# Interface mutations in a nanobody designed against a STAS domain-containing protein

The target is a STAS domain-containing protein from Streptosporangiaceae. Its binding site combines strands bearing exposed backbone and hydrophobic side chains with a neighbouring helix and an acidic loop.

Target sequence: MTLRHDSASEPDDATAADVTDAILYADRQLRLTYRPRPGAALIQLIGEVDSTNRPALAETLTRAGHDGDLLLIDLRHLCFVDAGGMRLLAQLCQAGTARVVNVPPYLRRLAELLDLPLCDGAPVVPTAAPIDAPDAG

Starting nanobody (VHH): QVQLVESGGGLVQAGGSLRLSCTASGRSGDIFAYAWFRQAPGKEREFLATVIPKNDHLYYMDSVKGRFTISRDKGKNTVYLQMDSLKPEDTAVYYCTAKVLHGDDIQYWGQGTQVTVSS

Folding the sequences together gives this model.
Amino acid sequence: MTLRHDSASEPDDATAADVTDAILYADRQLRLTYRPRPGAALIQLIGEVDSTNRPALAETLTRAGHDGDLLLIDLRHLCFVDAGGMRLLAQLCQAGTARVVNVPPYLRRLAELLDLPLCDGAPVVPTAAPIDAPDAG
Amino acid sequence: QVQLVESGGGLVQAGGSLRLSCTASGRSGDIFAYAWFRQAPGKEREFLATVIPKNDHLYYMDSVKGRFTISRDKGKNTVYLQMDSLKPEDTAVYYCTAKVLHGDDIQYWGQGTQVTVSS
């Protein structure tokens, strides 16, 4: 079976991903999409993160940030994340390579319970990227 | 405004190899992602693989990982799909797609190229 549409019933969400998005990773419960931005990569996490896909998520985000772009991780459509997934996001934020946006309320509550800071503040200065036009590979 | 032309399809025996090409023309400089899909008779279209030109990020679905490889010729706006260890279930029309960021995400499709794998 092909991945033709997002796995969730999200018909009224203007930012809902569809099969035409640039897919960085997909399995039966999680999809990551990519859109370029000046000096940044907007990556949507759609669906659920647990131990079955957390290693693939980590690898995918590491590769997406390899060229020095800031990762803007959009959490609007992340329906579930376990504690390991939260720690992964916090680690990327603490390293200064990622920032989260559109954090849903359940996830803010989870971050508070785990005493993990959310990194939705001001962007950090990229360590490898030039000013605004990252070098195309 | 972007046109995609696939080529390289044909008939091959199981275990064999083919290389598909997809050449982009028109306003192809704004392409931020290429992907390959296929559609077998009577089945829904299946996503196979993505490449992001900016950083050569590659992703493959499990059904083809290890057997199919995407590569690019940067100078010719051409994406390749090297298909090895072909199986009869790989028989399908293969489509190249390209996404362009220009206000709205637009995805362009080629006309497709037939791949037939005989047993």
């Amino acid at each position: 079976m092909t991945l033709r549409h997002d796995s969730a019933s999200e018909p009224d969400d203007a930012t809902a991903a569809d099969v035409t998005d640039a897919i960085l990773y997909a399995d039966r419960q999680l999809r990551l999409t990519y859109r370029p931005r000046p000096g940044a990569a907007l990556i949507q996490l759609i669906g659920e993160v647990d131990s079955t896909n957390r290693p693939a998520l980590a690898e995918t985000l590491t590769r997406a940030g390899h060229d020095g772009d800031l990762l803007l991780i959009d959490l609007r459509h992340l329906c579930f994340v376990d504690a390991g997934g939260m720690r992964l996001l916090a680690q990327l934020c603490q390293a200064g390579t990622a920032r989260v946006v559109n954090v849903p309320p359940y996830l803010r509550r989870l971050a508070e319970l785990l005493d993990l800071p959310l990194c939705d503040g001001a962007p950090v200065v990229p360590t490898a990227a030039p000013i605004d036009a990252p070098d195309a590979g | 405004q972007v046109q995609l032309v696939e080529s390289g399809g044909g008939l091959v025996q199981a275990g064999g190899s083919l290389r598909l090409s997809c050449t982009a023309s028109g306003r192809s400089g704004d392409i931020f992602a290429y992907a390959w899909f296929r559609q077998a008779p009577g089945k829904e279209r299946e996503f196979l693989a993505t490449v992001i030109p900016k950083n050569d990020h590659l992703y493959y679905m499990d059904s083809v990982k290890g057997r199919f490889t995407i590569s690019r010729d940067k100078g010719k706006n051409t994406v390749y799909l090297q298909m090895d260890s072909l199986k009869p279930e790989d028989t399908a029309v293969y489509y190249c797609t390209a996404k362009v960021l220009h206000g709205d995400d637009i995805q362009y499709w080629g006309q497709g190229t037939q791949v037939t794998v005989s047993s």

Residues are numbered sequentially along each chain, without an antibody scheme. All structures and outcomes described here are computed rather than measured.

Initially, binder Phe32, Phe47, Ile52, His57 and Tyr59 cover target Ile23 to Ala26, Tyr34 and Pro36. Binder Lys54 and Asp105 form salt bridges with target Asp69 and Arg35, respectively. Each mutant derives from the current lead, at first the starting nanobody.

## 1. His57→Thr, Tyr59→Trp and Gln107→Asn

In CDR2, His57 and Tyr59 hydrogen-bond to the backbone of target Leu24 and Ala26, respectively, while Gln107 in CDR3 touches target Thr20. The mutant's affinity is estimated to be far lower than that of the current lead. No reliable binding pose emerges. Threonine may be too short or tryptophan too bulky, but the mutations cannot be judged separately.

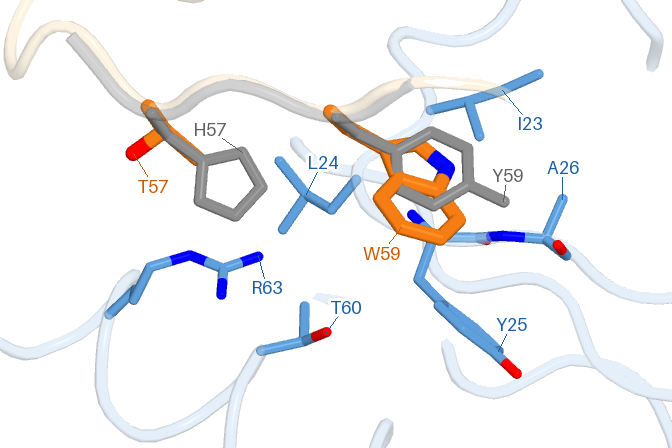
Tyr59→Trp and His57→Thr overlaid on the earlier pose near target Leu24, Tyr25 and Arg63, with old side chains gray, new ones orange and target residues blue. Dashes in these pictures mark polar contacts in a single prediction; the text counts only contacts that most of the models share.

## 2. Leu58→Thr, Leu101→Pro and Asp105→Asn

Binder Leu58 grazes target Arg63, and binder Leu101 grazes target Arg35 and Pro36. Binder Asp105 pairs with target Arg35 but lies near the like-charged target Asp21. If tested, this mutant should come out level with the current lead, which is retained. In a shifted pose, Thr58 makes no lasting contact, Pro101 meets target Pro36, and Asn105 hydrogen-bonds to the target Thr20 backbone. These gains and reduced repulsion may offset the lost salt bridge.

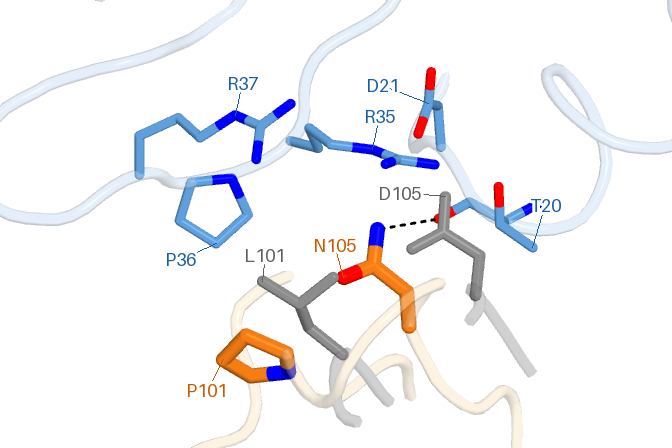
Asp105→Asn and Leu101→Pro beside target Thr20, Asp21, Arg35 and Pro36.

## 3. Ile52→Leu

Ile52 in CDR2 rests against target Leu24 and Tyr34. On evaluation, this mutant is predicted to bind far more strongly than the current lead, and replaces it. Leucine touches the same residues, but the pose shifts. Framework Phe37 reaches target Val19 and Ile23, and binder Asn55 hydrogen-bonds to target Asp67, while binder His57 leaves target Leu24. Moving the side-chain branch away from the backbone plausibly lets the whole nanobody settle more favorably.

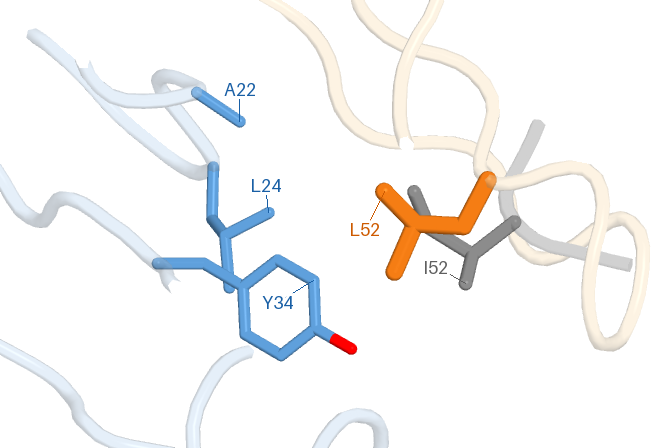
Ile52→Leu beside target Ala22, Leu24 and Tyr34.

## 4. Asp105→Ser

In the Leu52 lead, Asp105 still pairs with target Arg35, close to target Asp21. The prediction suggests that this mutant binds far less strongly than the current lead. Serine hydrogen-bonds to the target Thr20 backbone, and the pose shifts, costing contacts with target Val19, Tyr25 and Thr60. These wider losses may matter, since the salt bridge disappears without net cost in mutant 2.

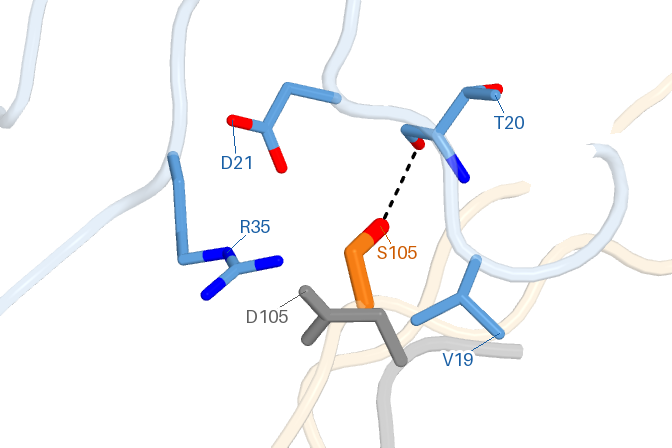
Asp105→Ser beside target Val19, Thr20, Asp21 and Arg35.

## 5. Leu52→Ala

Binder Leu52 lies against target Leu24 and Tyr34. The alanine mutant's affinity is estimated to be far below that of the current lead. The complex cannot be modelled with confidence. A methyl group is probably too small to cover this hydrophobic patch.

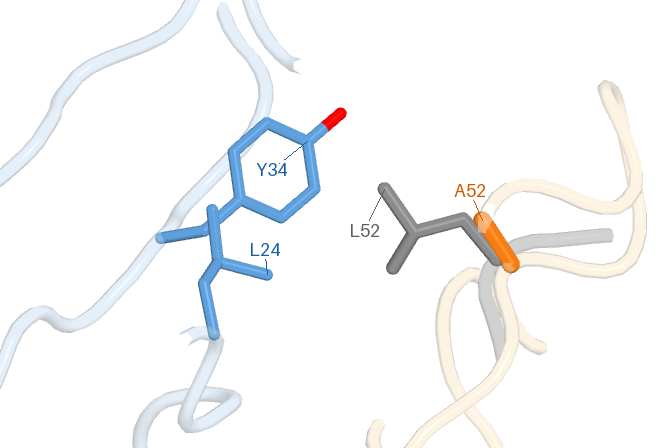
Leu52→Ala overlaid on the earlier pose, with target Leu24 and Tyr34.

## 6. Asp105→Val

Valine replaces the CDR3 aspartate that pairs with target Arg35. If tested, this mutant should fall far behind the current lead. It has no dependable pose. Valine's side chain offers neither charge nor hydrogen bonds, which likely suits this polar environment poorly.

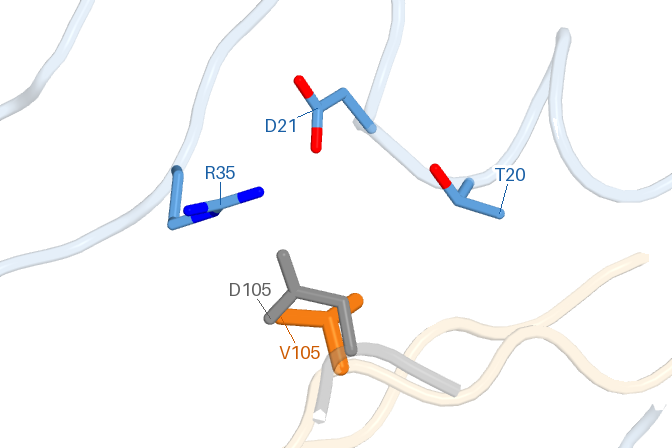
Asp105→Val overlaid on the earlier pose, with target Thr20, Asp21 and Arg35.

## 7. Lys99→Glu

Lys99 in CDR3 hydrogen-bonds to the target Thr20 backbone and touches target Asp21. This mutant is computed to bind far more weakly than the current lead. Its placement is uncertain. Glutamate's side chain cannot donate that hydrogen bond, and its charge is probably repelled by target Asp21.

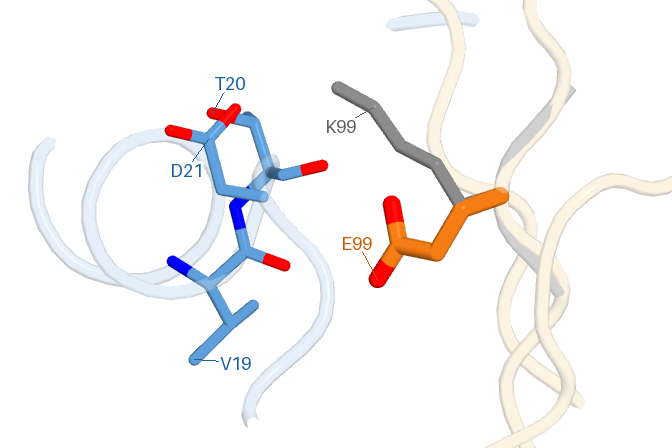
Lys99→Glu overlaid on the earlier pose, with target Val19, Thr20 and Asp21.

## 8. Leu101→Tyr

Leu101 in CDR3 now rests on target Pro36. From the modelling, it seems that the tyrosine mutant binds far less strongly than the current lead. No convincing complex is found, so contacts cannot explain the loss, although the larger, rigid ring may not fit.

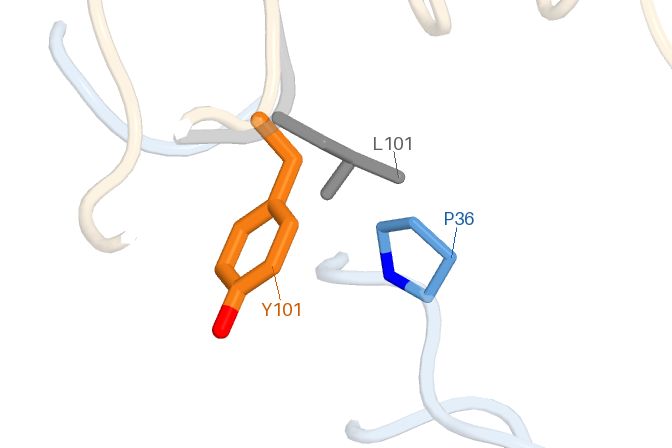
Leu101→Tyr overlaid on the earlier pose, with target Pro36.

## 9. His57→Arg

Binder His57 now lies against target Arg63 and His66 at the end of the helix, hydrogen-bonding to the former's backbone. The mutant's affinity is estimated to be higher than that of the current lead, and Arg57 is carried forward with Leu52. Arginine keeps both neighbours and adds a salt bridge with target Asp67. Elsewhere, binder Asp62 meets target Asp27, while binder Phe37 leaves target Val19. The gain probably reflects a long, positive side chain reaching the acidic loop.

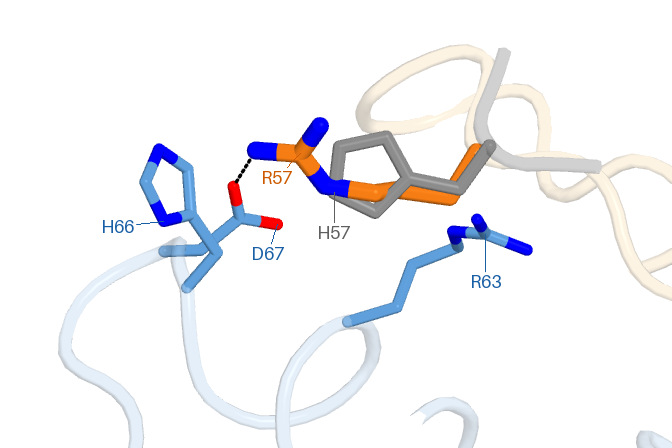
His57→Arg beside target Arg63, His66 and Asp67.

## 10. Asp105→Ser with Arg57 present

In the Arg57 lead, Asp105 hydrogen-bonds to target Thr20 and pairs with target Arg35. If tested here, the serine mutant should come out level with the current lead, which stays unchanged. Serine again bonds to the target Thr20 backbone and the pose shifts, but no contacts are lost elsewhere. The contrast with mutant 4 suggests that Arg57 steadies the interface enough to tolerate the exchange.

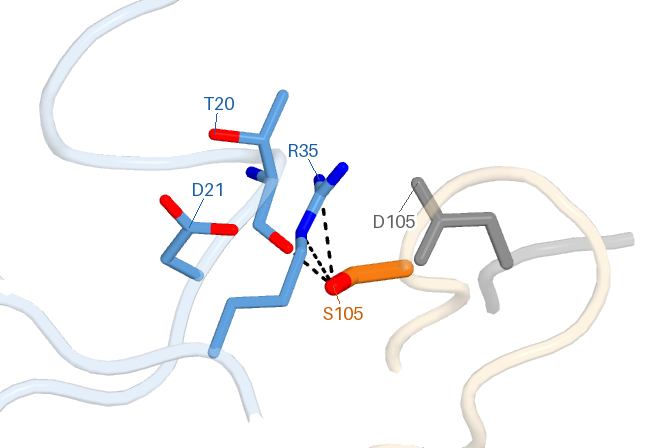
Asp105→Ser beside target Thr20, Asp21 and Arg35.

## 11. Phe32→Asp, Arg57→Ser and Leu101→Lys

Phe32 in CDR1 covers target Tyr34 and Pro36, while binder Arg57 and Leu101 engage target Asp67 and Arg35, respectively. Evaluation predicts far weaker binding than for the current lead. No trustworthy pose results. Lost aromatic packing, a lost salt bridge and a lysine beside target Arg35 could each contribute.

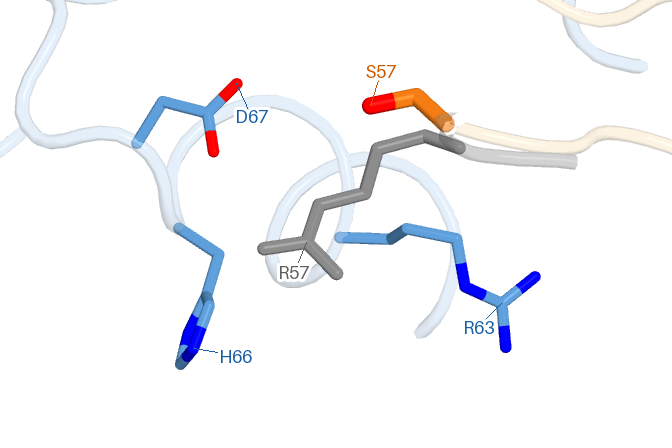
Arg57→Ser overlaid on the earlier pose, with target Arg63, His66 and Asp67.

## 12. Asp105→Arg

This mutation reverses the charge of the CDR3 residue contacting target Thr20 and Arg35. The mutant appears, by computation, to bind far less strongly than the current lead. Its orientation is unresolved. A bulky cation probably crowds and repels target Arg35, as the small, neutral serine would not.

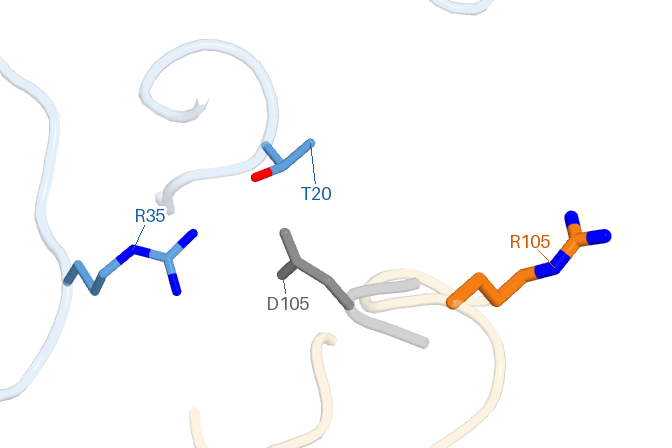
Asp105→Arg overlaid on the earlier pose, with target Thr20 and Arg35.

## 13. Phe32→Tyr, Asn55→Leu and Leu101→Ile

Binder Phe32 covers target Tyr34 and Pro36, binder Asn55 hydrogen-bonds to target Asp67, and binder Leu101 touches target Arg35. The mutant's estimated affinity is far lower than that of the current lead. The nanobody adopts a different pose, with Tyr32 on target Tyr34 to Pro36, Leu55 on target Tyr34 and Ile101 on target Pro36. Losing the hydrogen bond to the acidic loop is a plausible cause, but no mutant isolates it.

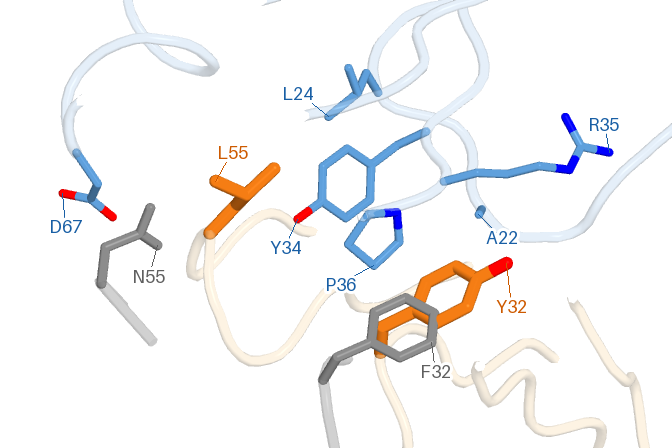
Phe32→Tyr and Asn55→Leu beside target Tyr34, Arg35, Pro36 and Asp67.

## 14. Ala33→Gly, Leu52→Lys and Leu58→Phe

Binder Leu52 sits against target Tyr34, whereas binder Ala33 and Leu58 only brush target Ala22 and Arg63, respectively. If tested, this mutant should trail the current lead by a wide margin. It cannot be placed reliably. A charge on the hydrophobic patch is a likely cause, given the sensitivity of binder position 52, though the other mutations may contribute.

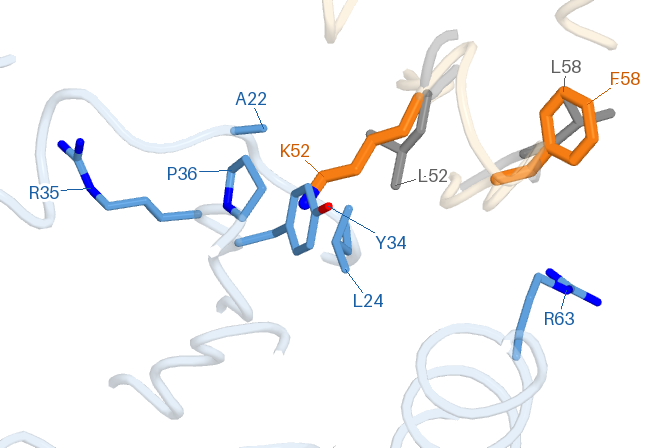
Leu52→Lys and Leu58→Phe overlaid on the earlier pose, with target Leu24, Tyr34 and Arg63.

## 15. Arg57→His, Leu58→Lys and Tyr59→Asp

These consecutive CDR2 residues all meet target Arg63, Leu58 only lightly. Arg57 also pairs with target Asp67, and Tyr59 covers target Leu24 and Thr60. This mutant is predicted to bind far more weakly than the current lead. No clear pose is obtained. Restoring histidine undoes an earlier gain and aspartate removes a broad packing surface, but each mutation's share is unknown.

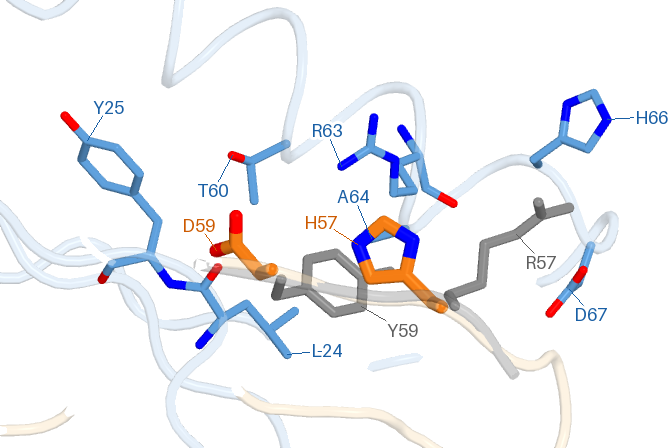
Tyr59→Asp and Arg57→His overlaid on the earlier pose, with target Leu24, Thr60, Arg63 and Asp67.

## 16. Tyr59→Glu

Binder Tyr59 spans target Leu24 on the strand and target Thr60 and Arg63 on the helix. The modelling suggests that this mutant binds far less strongly than the current lead. Its docking is uncertain. A flexible, charged side chain probably cannot replace the ring's packing between strand and helix.

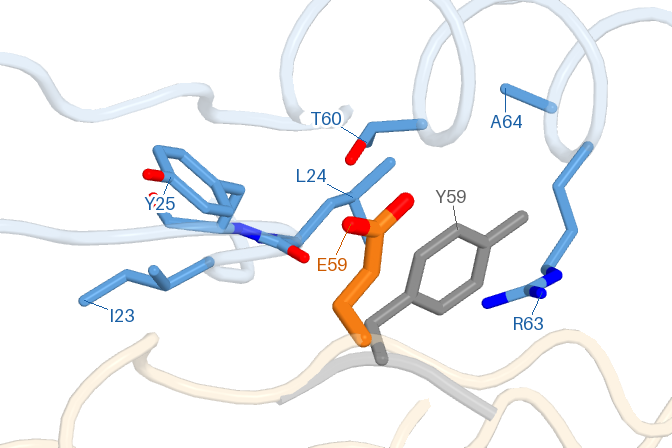
Tyr59→Glu overlaid on the earlier pose, with target Leu24, Thr60 and Arg63.

## 17. Lys99→Asn, Asp104→Tyr and Asp105→Ser

Within CDR3, Lys99 lies along target Thr20 to Ala22, Asp104 has no persistent contact, and Asp105 engages target Thr20 and Arg35. The mutant's affinity is estimated to be higher than that of the current lead, and all three mutations are kept.

In a shifted pose, Asn99 preserves the hydrogen bond to the target Thr20 backbone, Tyr104 rests on target Val19, and Ser105 bonds to the target Thr20 backbone through both its side chain and its main chain. Binder Gln107 gains a main-chain bond with target Asp18, and binder Tyr59 bonds to the target Ala64 backbone. CDR3 thus appears to pair with the target strand, perhaps helped by shedding aspartates near an acidic segment. No single mutation can be credited, and Asp105→Ser alone is neutral in this background.

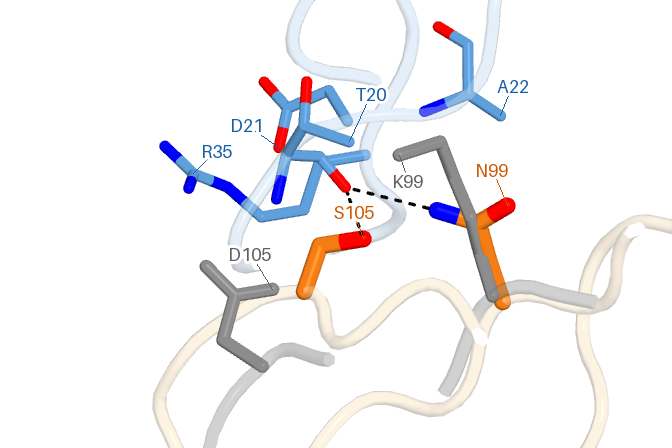
Asp105→Ser and Lys99→Asn, with the old binder overlaid on the new pose beside target Thr20, Asp21, Ala22 and Arg35.

## The final design and what the target favors

The best design is mutant 17, which carries Ile52→Leu, His57→Arg, Lys99→Asn, Asp104→Tyr and Asp105→Ser. It is predicted to bind far more strongly than the starting nanobody, through a confidently modelled interface.

Final sequence: QVQLVESGGGLVQAGGSLRLSCTASGRSGDIFAYAWFRQAPGKEREFLATVLPKNDRLYYMDSVKGRFTISRDKGKNTVYLQMDSLKPEDTAVYYCTANVLHGYSIQYWGQGTQVTVSS

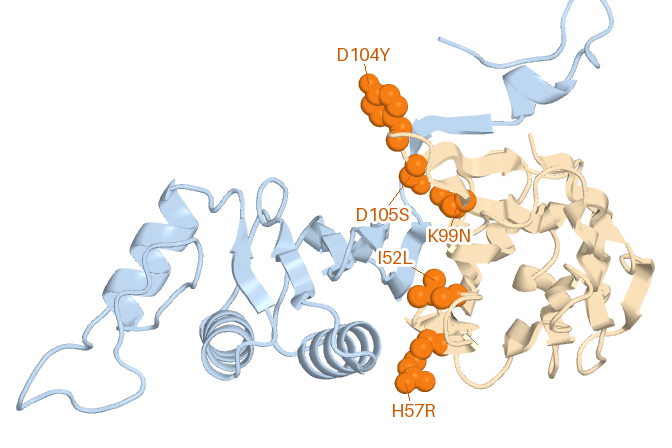
The final complex, with the target pale blue, the binder pale orange and side chains that differ from the start as orange spheres.

The predictions favor a closely fitted hydrophobic centre. Binder position 52 prefers leucine against target Tyr34, and position 59 suits an aromatic ring between strand and helix. Binder Phe32 covers target Tyr34 to Pro36, and framework Phe37 and Phe47 cover target Ile23, although none of these three is tested alone.

Around this centre, they favor positive or hydrogen-bonding side chains facing target Asp67 and Asp69, supplied by binder Lys54, Asn55 and, most clearly, Arg57. In CDR3 they favor, in combination, compact neutral polar residues at 99 and 105 and an aromatic at 104, with the binder's main chain pairing along target Ala16 to Thr20.

The binder changes to avoid, by these predictions, are a very small or probably a charged residue at 52, an acid at 59 or 99, tyrosine at 101, and valine or arginine at 105. Serine at 105 depends on context, being tolerated here only once Arg57 is in place.